Side-chain changes in a minibinder against integration host factor subunit alpha

The target is integration host factor subunit alpha from Alphaproteobacteria: MASKTITRADLAGAVCRKVGLSHTESAALVELVLDEICNSLVKGEMVKLSSFATFQVRNKSERVGRNPKTGVEAPIPPRRVVTFRAANVLKKRILDTHRVKQKITLTNK

The starting design is a minibinder of 74 residues: SLEEELEEAEEFQEQIEEEAEEIEEEEPGSVRRKILRHMARIQRSGIRRARRTGDIELLRRHQKFFGKLFAWLQ

The site is a largely helical surface with a hydrophobic center, formed by target V15, V19, L21, L29, L32, V33 and I37 and continuing onto strand residues V47 and L49. Target E25, D35 and E36 add negative charge, while R17, K18 and K43 add positive charge. The binder meets this surface with its second and third helices.

All structures and outcomes here are computed, so each verdict reflects how a predictive model rates the interface, with no experiment behind it. Each mutant is made from and compared with the baseline, the best design so far. Changes are always in the binder, and target residues are marked as such.

1. The first mutant combines L58R, F65Y and L69D in helix 3. In the starting design, L58 rests on target G20, F65 covers target V15 and V19, and L69 grazes target V33. The mutant ranks far lower, and the model cannot place it reliably. Burying aspartate beside a valine is a plausible cost, although the other changes may contribute.

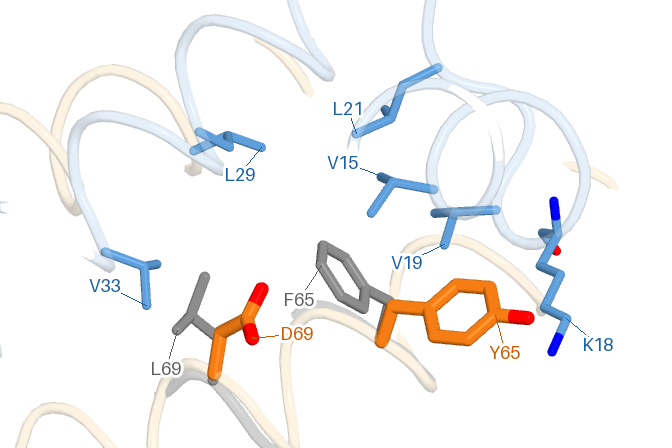
F65Y and L69D overlaid on the baseline pose near target V15, V19 and V33, with old side chains gray, new ones orange and target residues blue. Dashes in these pictures mark polar contacts in a single prediction; the text counts only contacts that most of the models share.

2. L2F alters a helix 1 residue with no lasting target contact. In helix 2, I35L changes a residue lying against target L32 and V33, and H38Y one against target L29. The predicted effect is positive, and this mutant becomes the baseline. L35 keeps the same partners, while Y38 spans target E25, A28, L29 and L32. Binder E27 gains a salt bridge to target K43, though binder R41 loses its bridge to target E25. The larger ring probably helps by covering more of the target helix, but its share is not isolated.

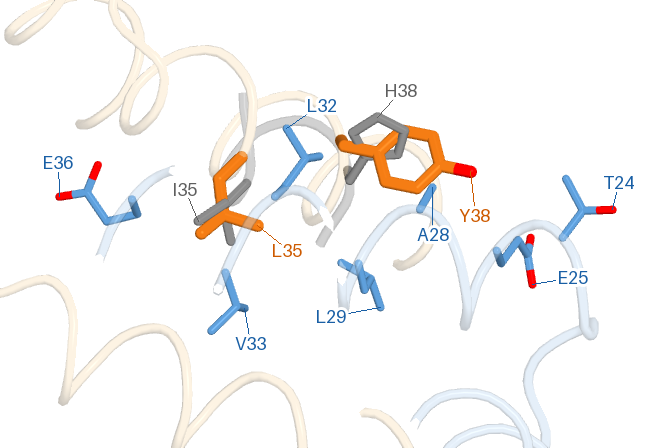
H38Y and I35L beside target E25, A28, L29, L32 and V33.

3. L35I is joined by H62R and W72F. L35 touches target L32 and V33, H62 touches target V19 and L21, and W72 sits among target V33, E36, I37 and L49 while hydrogen bonding to the target K48 backbone. The calculation strongly disfavors the set and finds no dependable binding mode. Phenylalanine cannot donate that hydrogen bond, and arginine brings charge to a nonpolar patch; either could be responsible.

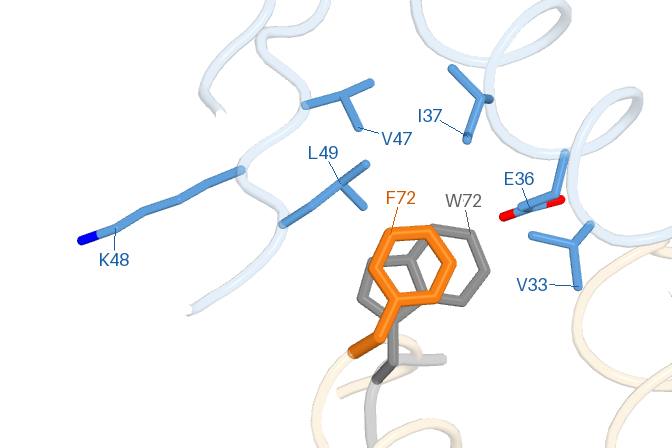
W72F among target V33, E36, I37, K48 and L49.

4. R32S replaces the helix 2 arginine that forms a salt bridge with target E36, and L35I again alters the contact with target L32 and V33. The pair is predicted to destabilize the complex greatly, leaving its geometry uncertain. Since the starting design accommodates I35, suspicion falls on serine, which is short and uncharged.

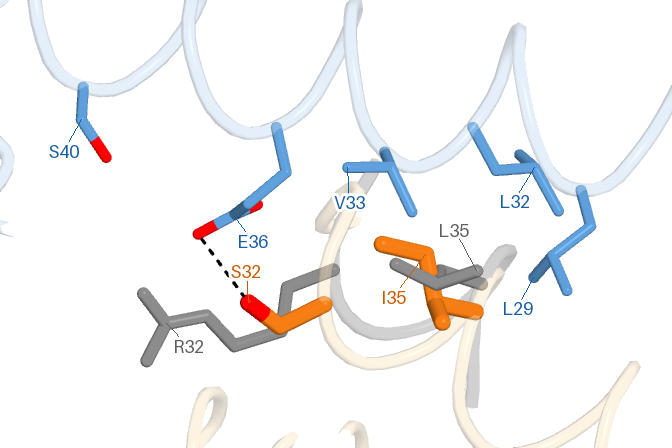
L35I and R32S facing target L32, V33 and E36.

5. This mutant carries R32D, R61K and L69E. R32 pairs with target E36, R61 brushes target K18, V19 and G20, and L69 now rests against target V33. By the model, it is much less likely to bind, and no clear placement emerges. Aspartate may repel target E36, and glutamate probably suits the hydrophobic center poorly.

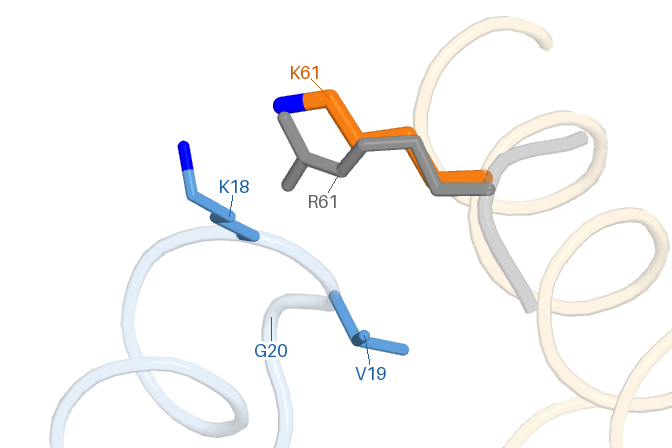
R61K overlaid on the baseline pose near target K18, V19 and G20.

6. E27D shortens the loop residue paired with target K43. With it come Y38H, at the ring spanning target E25, A28, L29 and L32, and I42A, at a contact with target E25 and L29. The predicted effect is strongly negative, with no trustworthy structure for the complex. All the new side chains are smaller, so lost reach and lost packing may add up.

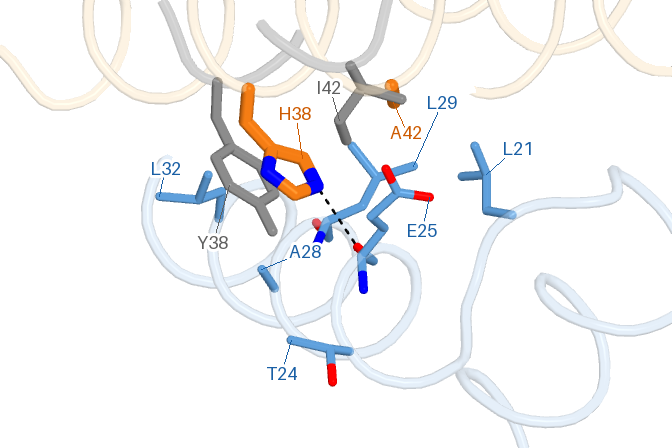
Y38H and I42A opposite target L21, E25, A28, L29 and L32.

7. H62Q and K68W both lie in helix 3, where H62 touches target V19 and L21 and K68 has no regular partner. The changes are predicted to stabilize the complex, and both pass into the baseline. Q62 retains target L21. W68 lies against target L49 and hydrogen bonds to the target S50 backbone, while binder W72 gives up its bond to target K48. Tryptophan offers both a broad nonpolar face and a hydrogen bond donor, which may explain the gain, although Q62 could also contribute.

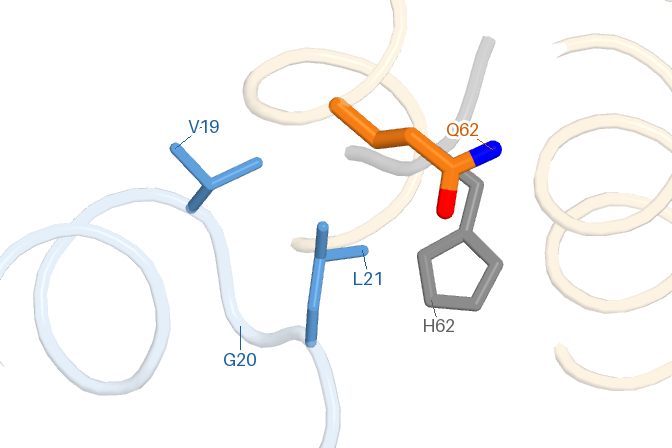
H62Q next to target V19, G20 and L21.

8. In helix 2, K34Q changes a residue that only skims target L32, and Q43R one with no persistent contact. The mutant ranks lower. Neither new side chain gains a partner, but the bridge from binder E27 to target K43 disappears, binder Y38 loses target E25, and contacts around target L21 rearrange. The cost may be indirect, through a shift in how the binder sits.

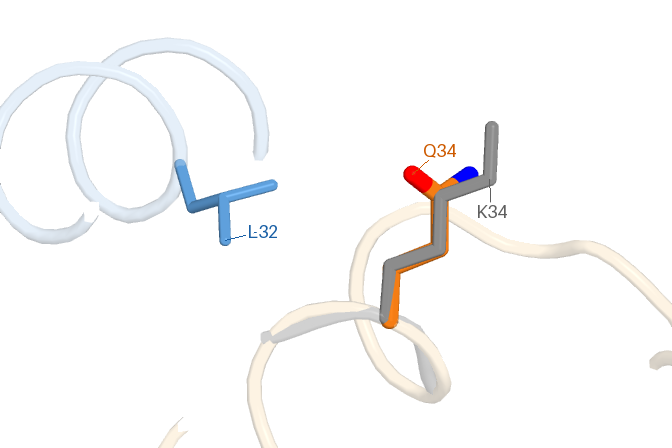
K34Q beside target L32.

9. K34Q and Q43R, at the same peripheral positions, now come with I42V, which trims a side chain touching target L21 and E25. The calculation disfavors this combination. V42 keeps both partners, and the bridge to target K43 is again lost. The resemblance to mutant 8 suggests that the shared changes account for the decline.

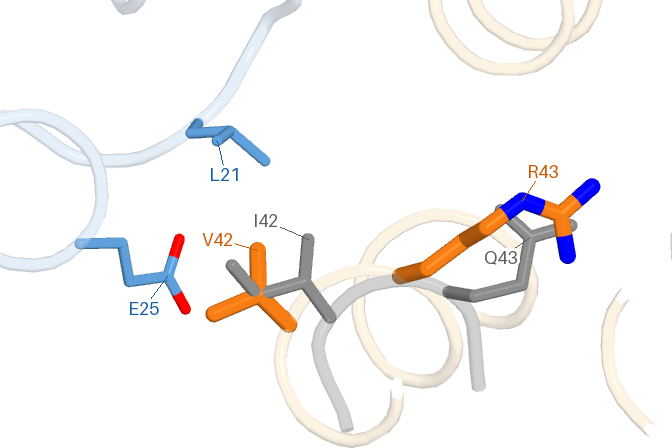
I42V and Q43R with target L21 and E25.

10. I42V, at the contact with target L21 and E25, is paired with F12L, off the interface in helix 1. The predicted effect is about neutral, and the baseline stands. V42 still reaches both target residues, so the extra carbon of isoleucine appears dispensable.

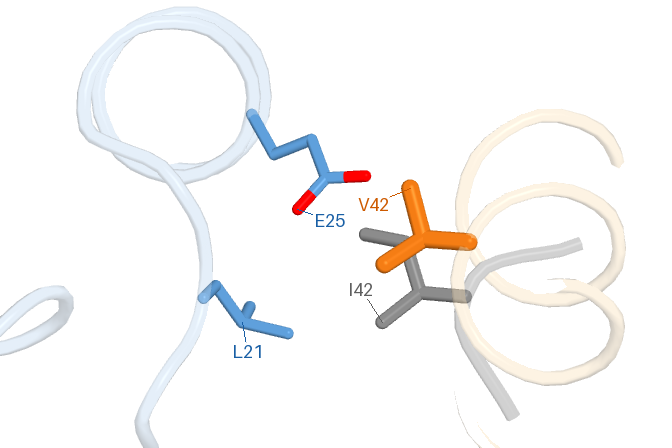
I42V facing target L21 and E25.

11. S45R in helix 2 and F70L in helix 3 replace residues that make no consistent target contact. The mutant ranks far lower. R45 forms a salt bridge with target E25, yet binder F65 loses target L29, and binder W68 loses target L49 and S50. One possibility is that F70 helps position helix 3. A new salt bridge does not guarantee a better interface overall.

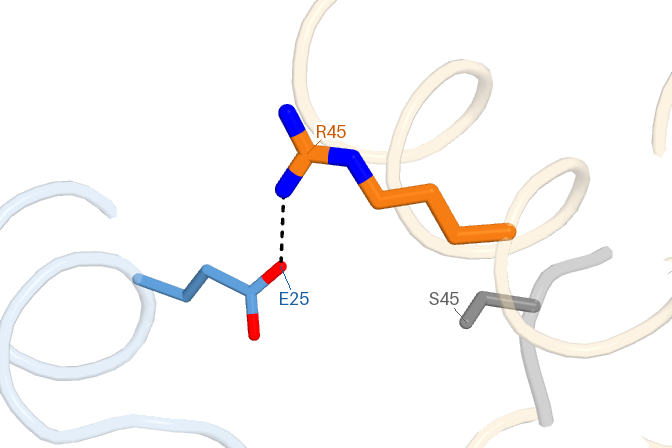
S45R near target E25.

12. Y38L, Q62F and F65K all fall within the interface. Y38 covers target E25, A28, L29 and L32, Q62 meets target L21, and F65 meets target V15, V19 and L29. The model finds this mutant much less likely to bind and cannot settle on an arrangement. Removing the rings at 38 and 65 while putting lysine into a hydrophobic patch is the likely cause.

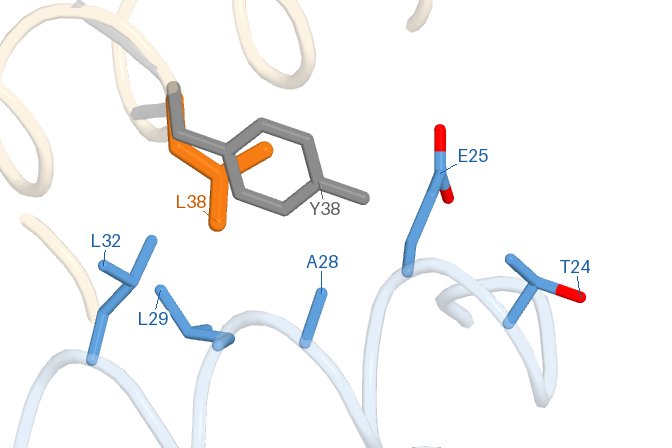
Y38L overlaid on the baseline pose beside target E25, A28, L29 and L32.

13. Helix 2 receives V31P, L35I and I47K. V31 touches target D35 and E36, L35 touches target L32 and V33, and I47 has no stable target partner. The predicted effect is strongly negative. P31 and I35 keep their neighbors, but binder F65 loses target L29 and binder W68 loses target L49 and S50. Proline or the new lysine may disturb the binder's own packing and so displace helix 3.

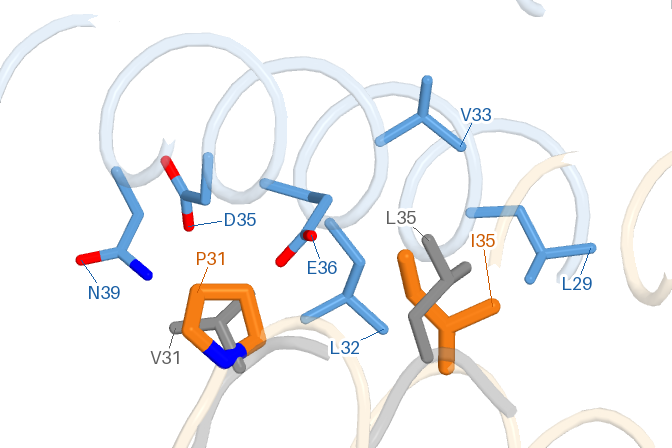
L35I and V31P against target L32, V33, D35 and E36.

14. I23V shortens a helix 1 residue outside the interface, and I42V shortens the one touching target L21 and E25. The mutant ranks about level with the baseline, which is retained. V42 keeps only target E25 here, supporting the view that position 42 tolerates a little less bulk.

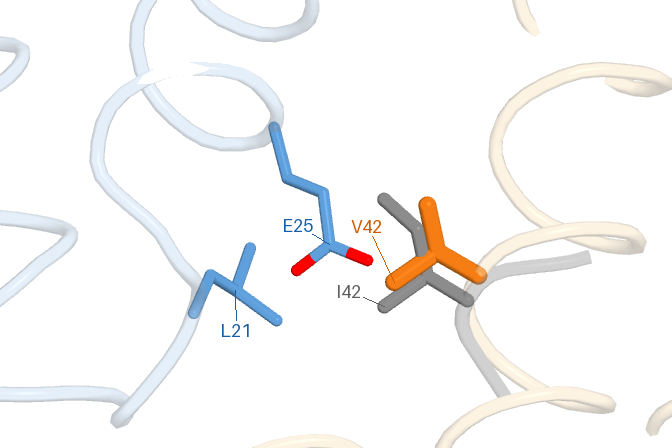
I42V alongside target L21 and E25.

15. R61K changes a residue in glancing contact with target R17, K18 and V19, and W68R replaces the ring that meets target L49 and S50. The pair is predicted to destabilize the complex. K61 remains marginal, and R68 holds no lasting contact. Binder W72 regains its bond to target K48 but loses target V47, and binder F65 loses target V15. The result fits a useful role for W68, though R61K is not excluded.

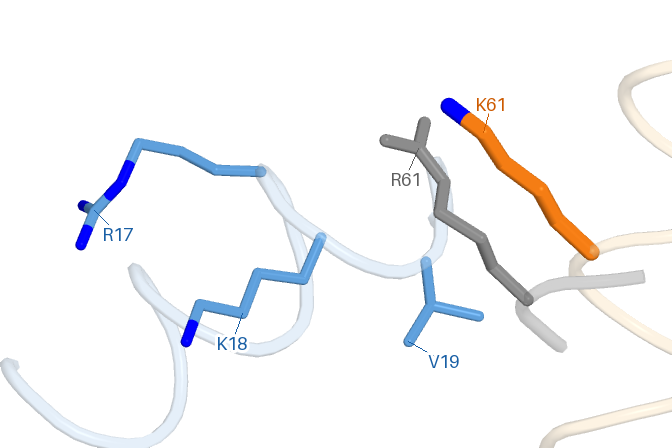
R61K near target R17, K18 and V19.

16. V31E, R33G and Y38I come together in helix 2. V31 lies on target D35 and E36, R33 has no regular target partner, and Y38 spans target E25, A28, L29 and L32. The calculation strongly disfavors the mutant. E31 sits near the like charge of target D35, I38 makes only faint contact, and the bridge to target K43 is lost. Repulsion, poorer packing and a helix loosened by glycine could all contribute.

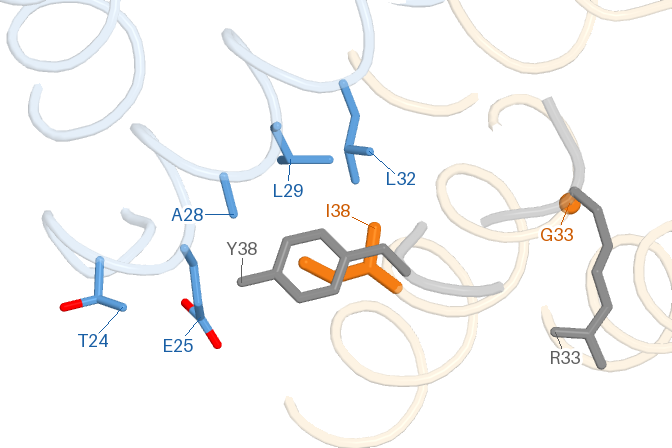
Y38I and R33G with target E25, A28, L29 and L32.

17. Y38Q replaces the same broadly contacting ring, and Q43H alters a residue that does not engage the target. The mutant ranks lower. Q38 retains only target L32, while binder E27 and W68 lose their partners. New contacts, including a salt bridge from binder R49 to target E25, do not compensate. Glutamine probably cannot match the flat packing surface of tyrosine.

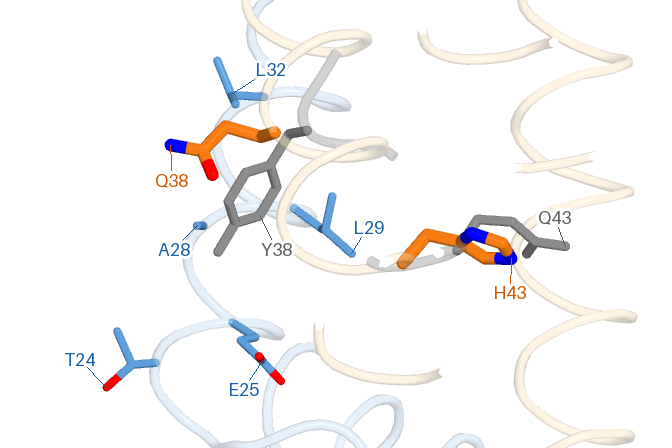
Y38Q and Q43H with target E25, A28, L29 and L32.

18. Q62R and L69Y enlarge the helix 3 residues that touch target L21 and V33, respectively. By the model, binding is much less likely, and the binder's position is unresolved. Tyrosine may be too bulky for the space, and arginine may suit the nonpolar patch poorly, as suspected in mutant 3.

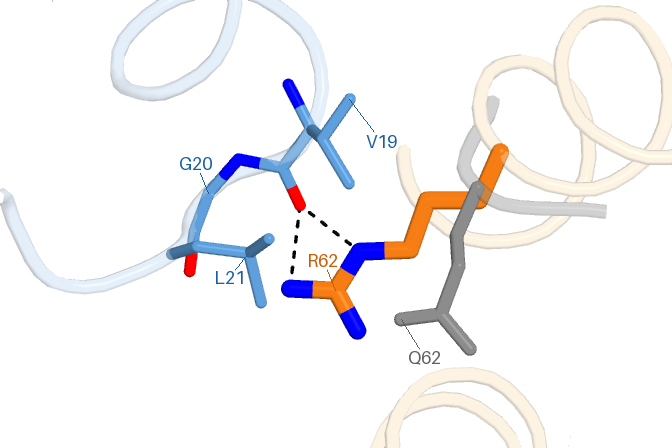
Q62R next to target V19, G20 and L21.

19. K34E and L73M alter residues that lightly touch target L32 and E36, respectively, and L35Y alters one seated against target L32 and V33. The set is predicted to destabilize the complex severely, and no reliable structure results. Crowding by the ring at 35 is a reasonable guess, and E34 also adds negative charge near an acidic part of the target.

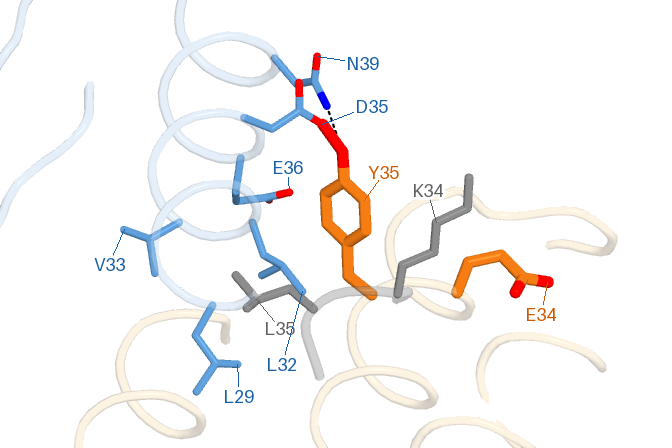
L35Y and K34E opposite target L32, V33, D35 and E36.

The best design overall is mutant 7, which carries L2F, I35L, H38Y, H62Q and K68W. It ranks far higher than the starting design, and its interface is predicted with confidence.

Its sequence is: SFEEELEEAEEFQEQIEEEAEEIEEEEPGSVRRKLLRYMARIQRSGIRRARRTGDIELLRRQQKFFGWLFAWLQ

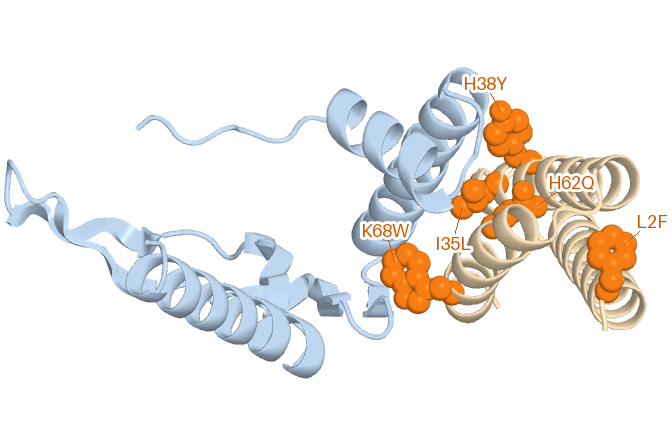
The final complex, with the target pale blue, the binder pale orange and side chains that differ from the start as orange spheres.

Against this target, the predictions favor a broad hydrophobic face with complementary charges at its edge. Because changes come in groups, the preferences at single positions remain inferences. Binder helix 2 does best with leucine at 35, against target L32 and V33, and tyrosine at 38, across target E25, A28, L29 and L32. Valine suits position 31, and either isoleucine or valine serves at 42. Binder R32 and E27 supply opposite charges for target E36 and K43.

On binder helix 3, the favored pattern is a neutral glutamine at 62 beside target L21, phenylalanine at 65 over target V15, V19 and L29, and leucine at 69 against target V33. Tryptophans at 68 and 72 extend the interface onto the strand around target L49.

The predictions argue against charge at binder positions 62, 65 and 69, acidic residues facing target D35 and E36, tyrosine at 35 or 69, smaller side chains at 38, and new proline or glycine in helix 2. Even positions with little or no target contact call for care, since changing them can cost predicted contacts elsewhere.